# A nanobody against a helical site on a sigma factor domain protein

This site posed a problem of mixed chemistry. Its helices set alanines, valines and leucines among arginines and aspartates, so a binder had to cover nonpolar surface while accommodating nearby charges. The target was an RNA polymerase sigma factor 70 region 4 type 2 domain-containing protein from the Terrabacteria group, possibly just one domain of it.

Target sequence: MGSMDSLYAPPGHLTTAQVAQVLGTSPGAVRNLVYRGRLTRSGGTERRPWFAARDVAALDLDRRTRQSA

Starting nanobody: EVQLVESGGGLVQAGDSLRLSCTASGRTENIGGMAWFRQAPGKEREFVSVIRWSSGRTDYADSVRGRFSISADSAKNTVYLQMNSLKPEDTAVYYCAVNEVIIDRVTGSVSKKIHWGQGTQVTVSS

Predicted complex (target, then binder):
């Protein structure tokens, strides 16, 4: 029986897939943002990182959309 | 709900400086940064500057880079825009904005909502 808790982040946090949805991009592009220091983990593990929803919202607010273009 | 209040606009001469403020109140726990936008008569609203709390990272539109500076007092949920070397083309209504990410706890779906202030007029005469 697989663990359903591995599919979701704690309250106030997002998984990589959810971050991709917010930013309108792919999970691979999200990983690249993390690698470049544009986005920082708030928790989880390297294999299953979590990101603070408010930090992702602030990143998305940047109208310079170079990461999606 | 979150409310945003801008202040500090006014009428100045070319070459002058102004400092704008934006204070967020209400449900602010989901705010991770703030941005300034501006809209001149007959033009689309355009990005000016953004700051993110967690990293302190800032960014600027090319038209204001080197002249405008954004800073924050996150303890007061307040962002400042220092505008130096103002030009007539900087004339606009300046808006602050925050982005909120909303997570549906049942489905895990995410959506976003941008909250706007009412704006503050900046007029730069030559």
């Amino acid at each position: 029986m697989g663990s359903m808790d591995s599919l979701y982040a704690p309250p106030g946090h997002l998984t990589t897939a959810q971050v991709a949805q917010v930013l309108g991009t792919s999970p691979g592009a999200v990983r690249n943002l993390v690698y470049r220091g544009r986005l920082t983990r708030s928790g989880g593990t390297e294999r299953r990182p979590w990101f603070a929803a408010r930090d992702v919202a602030a990143l998305d607010l940047d109208r310079r959309t170079r990461q999606s273009a | 709900e979150v409310q945003l209040v801008e202040s500090g606009g006014g009428l100045v001469q070319a070459g002058d400086s102004l400092r704008l403020s934006c204070t967020a109140s209400g449900r602010t726990e989901n705010i991770g940064g703030m941005a300034w936008f501006r809209q001149a008569p007959g033009k689309e609203r355009e990005f000016v500057s953004v700051i993110r709390w967690s990293s302190g990272r800032t960014d600027y539109a090319d038209s204001v880079r080197g002249r405008f500076s954004i800073s924050a007092d996150s303890a007061k949920n307040t962002v400042y825009l220092q505008m130096n070397s103002l030009k007539p083309e900087d004339t606009a209504v300046y808006y602050c904005a925050v982005n909120e990410v909303i997570i549906d706890r049942v489905t895990g779906s995410v959506s976003k909502k941008i909250h706007w202030g009412q704006g503050t007029q900046v007029t730069v005469s030559s």

All structures and binding effects here were inferred by computation, and none was observed experimentally. Numbering runs sequentially along each chain, without an antibody scheme. Every swap was made in the binder and judged against the running best, initially the starting nanobody.

## CDR2 and the CDR3 flank near target Gln18

Computed binding was weaker for R52S with G108V. Arg52 had hydrogen-bonded to the backbone of target Arg38 and packed on Ala58 and Leu59, whereas serine only grazed Ala58. In CDR3, Val108 reached target Tyr8 but lost glycine's backbone hydrogen bond to Gln18. Either loss could have mattered.

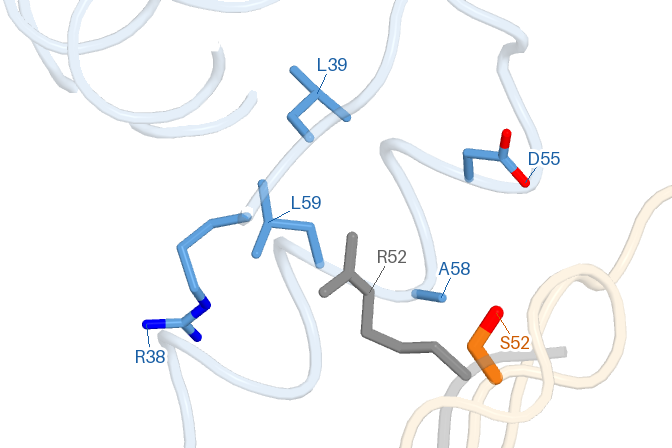
R52S is shown near target Arg38, Ala58 and Leu59, with the old side chain gray, the new one orange and target residues blue. Each close-up shows one of several predicted models, with close polar atoms joined by dashes; the text counts only contacts that most of the models share.

When the binder carried G108K alone, its predicted affinity held about steady. Lysine kept the backbone bond to target Gln18 and added packing on Tyr8. The position evidently had room for a long side chain, but without clear benefit, and the swap was not kept.

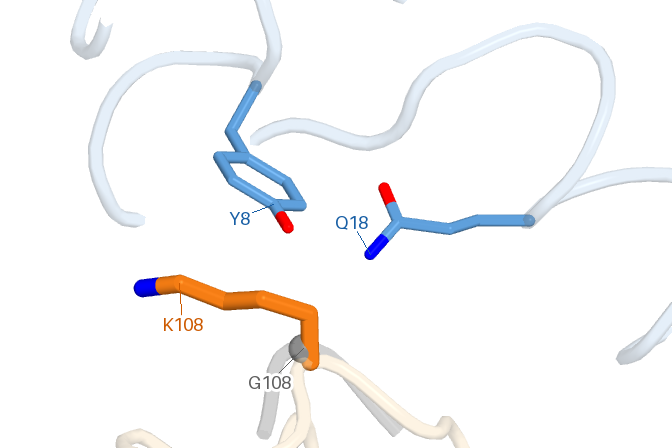
G108K is shown with target Tyr8 and Gln18.

Under D59Y with V110A, the modelled interaction was disfavoured. In CDR2, tyrosine packed on target Asp62 but gave up Asp59's salt bridge to Arg64. Val110 had rested on target Gln18, Gln21 and Val22; alanine packed only on Gln18, though its backbone bonded to Gln21. Lost charge pairing and reduced packing were both plausible costs.

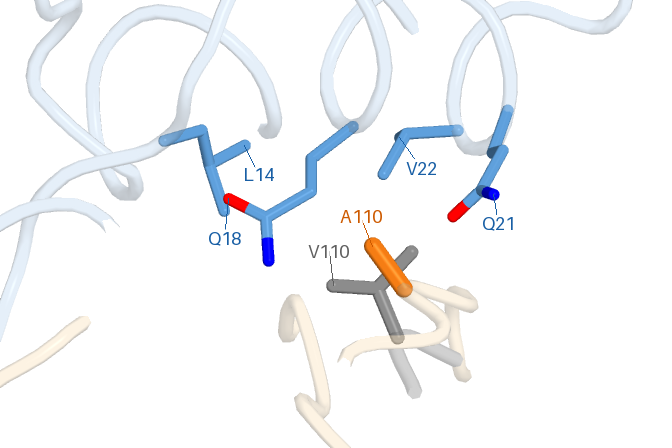
V110A is shown with target Gln18, Gln21 and Val22.

## The CDR1 glycines and other contact positions

Predicted affinity after G32Q with R52Y was greatly reduced. Gly32 had lain lightly against target Arg54 and Ala58, close to the surface that Arg52 covered. No reliable binding pose emerged, so neither the glutamine nor the tyrosine could be singled out.

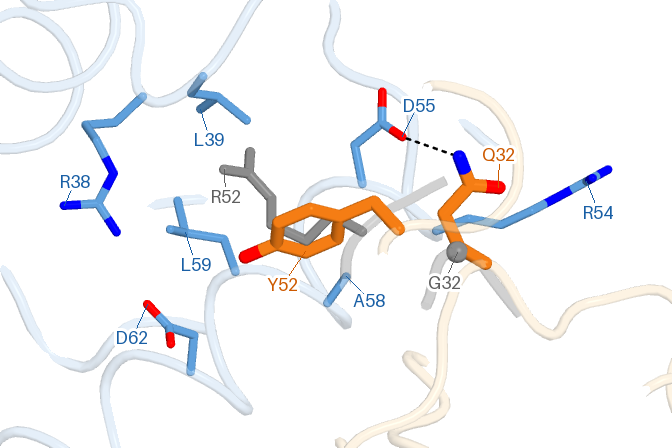
R52Y and G32Q are shown near target Arg38, Arg54, Ala58 and Leu59.

With G33Y and V101A, the modelled complex seemed far more loosely bound. Gly33 had skimmed target Ala58 and Leu61, while Val101 in CDR3 had sat among Leu14, Val22, Ala53 and Ala57. The placement became uncertain. Tyrosine may have crowded the helix, or alanine may have left that hydrophobic patch underfilled.

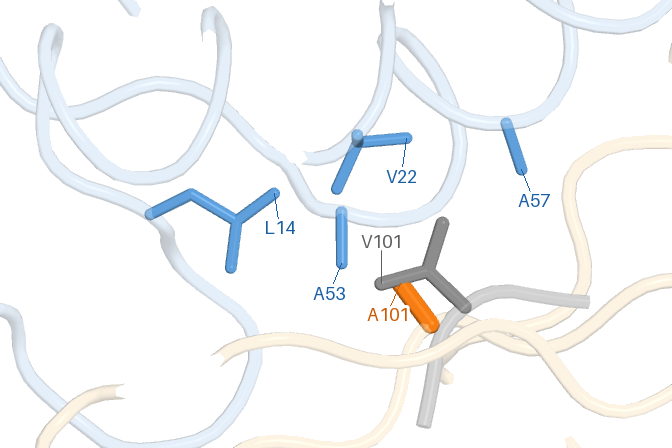
V101A is shown with target Leu14, Val22, Ala53 and Ala57.

For G32Y with D59Q, computed binding was much weaker. This design put a ring where glycine had approached target Arg54 and Ala58, and removed the charge that paired with Arg64. Without a dependable pose, the two effects could not be separated.

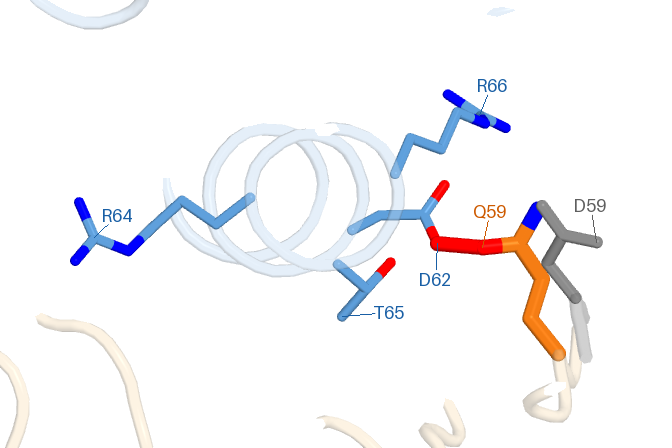
D59Q is shown with target Asp62, Arg64, Thr65 and Arg66.

With G32L as the only swap, predicted affinity fell sharply. The nanobody again found no convincing position, this time because of residue 32 alone. Glutamine, tyrosine and leucine differ chemically but all add bulk, suggesting that the loop needed glycine's small size or backbone freedom beside target Arg54 and Ala58.

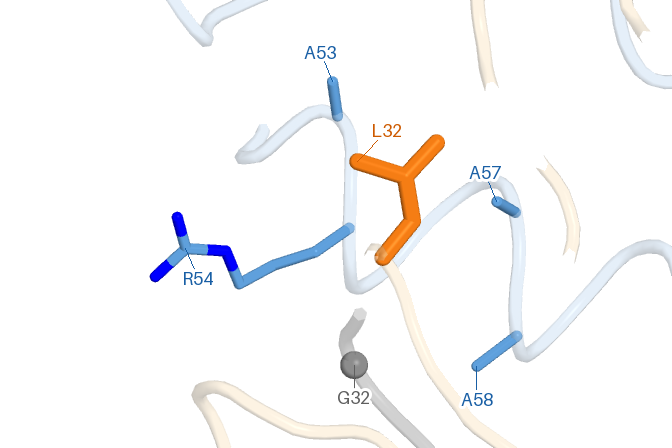
G32L is shown with target Ala53, Arg54, Ala57 and Ala58.

## CDR3 around target Leu14 and Asp60

Under I103K with K112E, the modelled interaction was strongly disfavoured. Ile103 had packed on target Leu14, and Lys112 had formed a salt bridge with Asp60 and a hydrogen bond to the Val22 backbone. No trustworthy pose resulted. A charge against leucine and an acid facing aspartate were both likely liabilities.

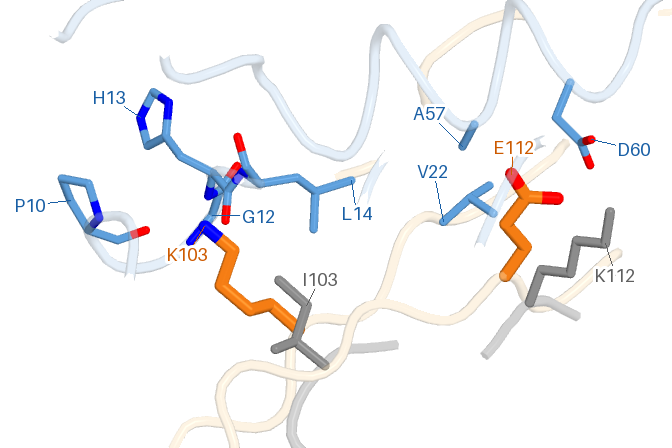
K112E and I103K are laid onto the earlier design's pose, near target Leu14, Val22 and Asp60.

Predicted affinity after N99F dropped steeply. Asn99 had hydrogen-bonded to target Asp60 and the Ala57 backbone while packing on Ala57 and Leu61. Phenylalanine left the binding arrangement unresolved. It could make neither bond, and its rigid ring may have been too large for the space.

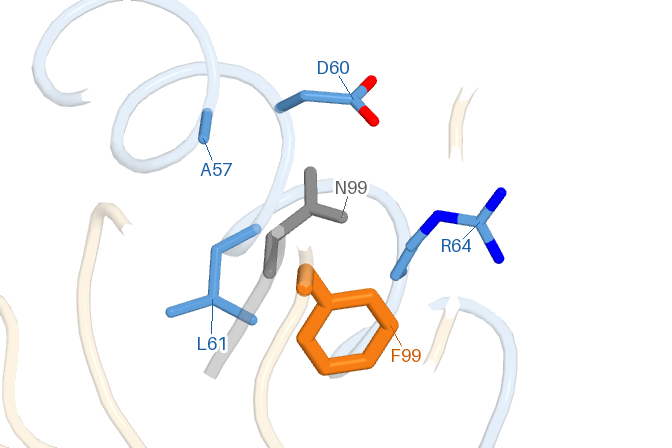
N99F is shown with target Ala57, Asp60, Leu61 and Arg64.

With I31W and N99W, the complex also appeared much looser in the model. Ile31 in CDR1 had only brushed target Arg54, and position 99 now presented a still larger ring to Ala57 and Leu61. The lack of a credible pose fitted crowding at 99, although Trp31 could have contributed.

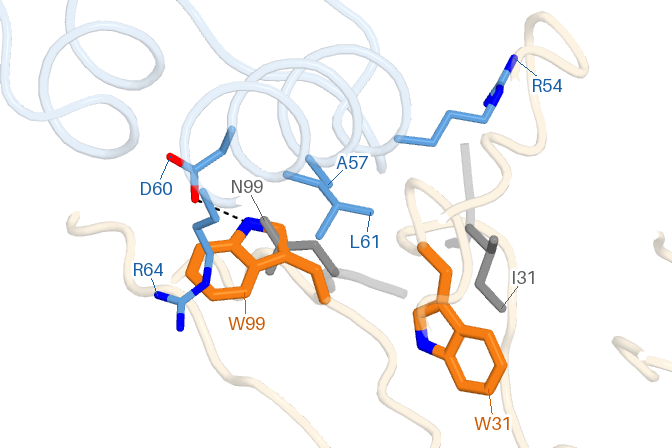
N99W and I31W are shown with target Arg54, Ala57, Asp60 and Leu61.

Computed binding weakened for R57I with K112V. Binder Arg57 had packed on target Arg38 despite their like charges, and isoleucine made no lasting contact. Val112 still touched target Val22 and Asp60 but lost lysine's hydrogen bond and salt bridge, a plausible cost. Binder Arg52 also traded its bond to Arg38 for a salt bridge with Asp62, complicating the attribution.

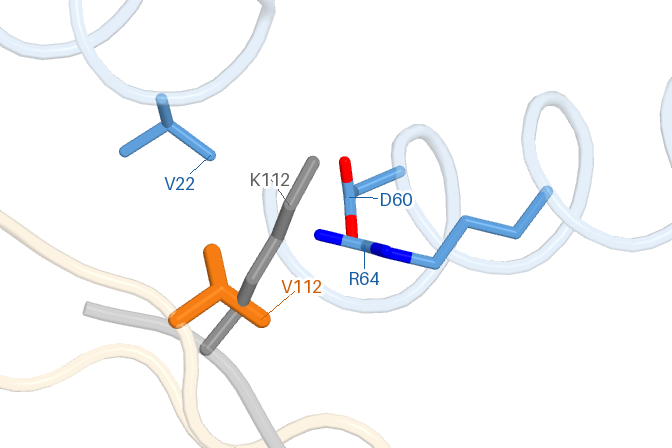
K112V is shown with target Val22, Asp60 and Arg64.

## CDR1 along target Arg54 to Leu61

Once the binder carried G33L, its expected affinity fell a long way. Where glycine had just met target Ala58 and Leu61, leucine yielded no reliable pose. Although hydrophobic like that surface, it probably had no room there.

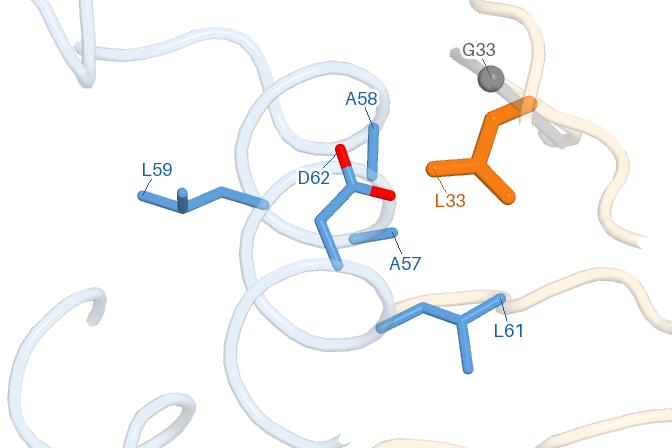
G33L is shown with target Ala57, Ala58 and Leu61.

Under I31T with V106S, the predicted interaction was essentially unaffected. Thr31 lightly touched target Arg54 and Ala57, where isoleucine had grazed Arg54, and position 106 in CDR3 had no steady contact before or after. Both positions seemed peripheral enough to accept small polar residues. Neither swap was carried forward from this design.

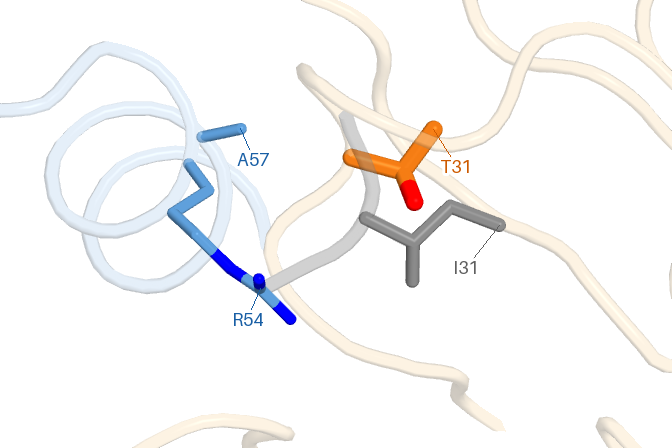
I31T is shown with target Arg54 and Ala57.

Modelled affinity after G33P with V98Y was far lower. Gly33 and Val98, at the base of CDR3, had both made glancing contact with target Leu61, and the variant could not be placed with confidence. Proline may have removed space or flexibility that glycine supplied, but the bulk of Tyr98 was another candidate.

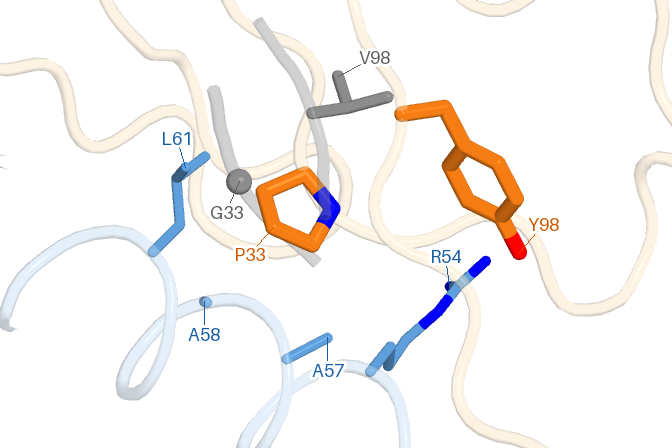
G33P and V98Y are shown with target Arg54, Ala57, Ala58 and Leu61.

## The helix face around target Ala57 and Ala58

With R52F, the modelled complex seemed more tightly bound, and this design became the running best. Phenylalanine kept the packing on target Ala58 and Leu59, giving up the hydrogen bond to Arg38 but also the like-charge approach to it. Binder Ile114 gained contact with target Leu61. An uncharged ring apparently suited this nonpolar patch, which serine had hardly reached. The earlier tyrosine result did not contradict this, since that design also replaced Gly32.

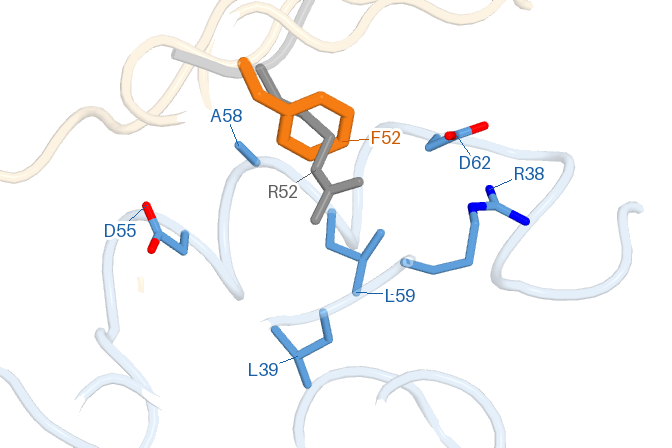
R52F is shown with target Arg38, Ala58, Leu59 and Asp62.

Computed binding was tighter for I31T with N99L, and both swaps joined R52F in the running best. Leucine exchanged asparagine's hydrogen bonds for packing across target Ala57, Asp60, Leu61 and Arg64, while Thr31 remained marginal. The pose shifted, moving framework Phe47 from target Arg63 to Thr65 and Ser68. Leu99 was the likelier cause, given the earlier neutral design containing I31T, but it was never tested alone. Since hydrogen bonds proved dispensable here, the aromatic variants at 99 had probably suffered from size or shape.

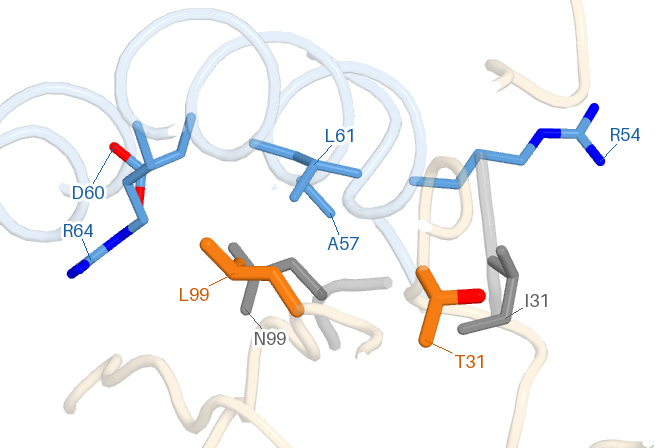
N99L and I31T are shown with target Arg54, Ala57, Asp60, Leu61 and Arg64.

When the binder carried V50T and V101F, its predicted affinity fell markedly, and the running best stood. Val50 in CDR2 had packed on target Leu61 and Thr65, whereas threonine met Ala58 instead. Phe101 retained valine's contacts with target Val22, Ala53, Val56 and Ala57 and added Leu14. However, the pose moved, and binder Phe47 lost target Ser68 and Ala69. The ring may have wedged the partners out of register, or polarity at 50 may have been costly.

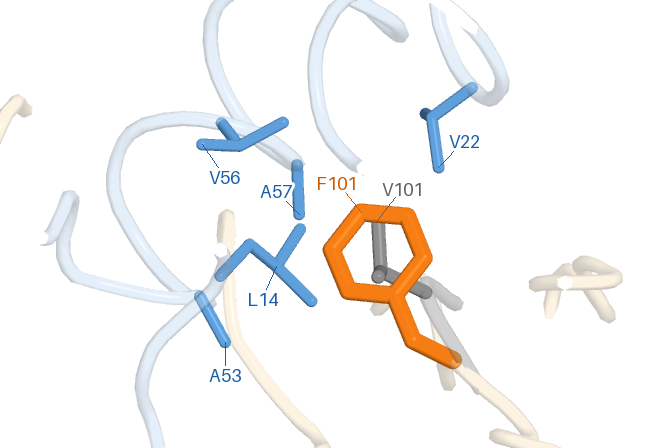
V101F is shown with target Leu14, Val22, Ala53, Val56 and Ala57.

## What the site favoured

The best design overall carried I31T, R52F and N99L. It was predicted to bind far better than the start, with a confidently modelled interface.

Final nanobody: EVQLVESGGGLVQAGDSLRLSCTASGRTENTGGMAWFRQAPGKEREFVSVIFWSSGRTDYADSVRGRFSISADSAKNTVYLQMNSLKPEDTAVYYCAVLEVIIDRVTGSVSKKIHWGQGTQVTVSS

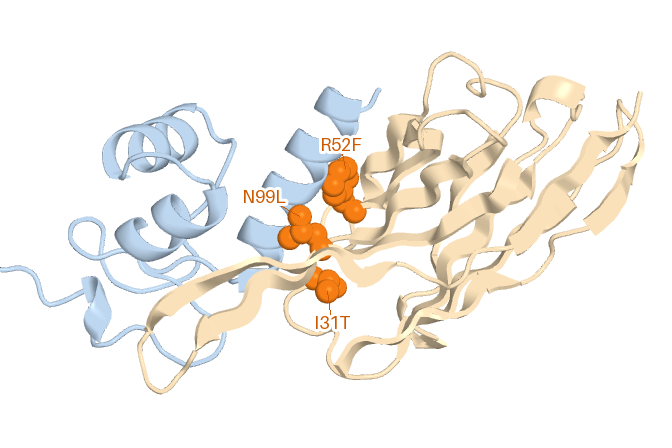
The whole final complex is shown with the target pale blue, the binder pale orange and the side chains that differ from the start as orange spheres.

The predictions favoured hydrophobic side chains of well-matched size along the target helix. Binder position 52 suited phenylalanine, which ended up on target Ala58, Leu61 and Asp62, and position 99 suited leucine against Ala57 and Leu61. Val50, Val101, Ile103 and Val110 supplied further packing, the last three around target Leu14, Val22 and Ala53. They appeared worth keeping, although each was changed only alongside another swap.

Charge seemed useful where it had a partner. Binder Lys112 paired with target Asp60, and binder Arg57 with Asp62 in the final pose. Positions 31, 106 and 108 showed some tolerance, with the backbone at 108 bonding to target Gln18.

The predictions argued most clearly against replacing binder Gly32 or Gly33 with larger residues, or putting an aromatic ring at 99. More tentatively, they disfavoured removing the positive charge at 112 or changing the size of Val101.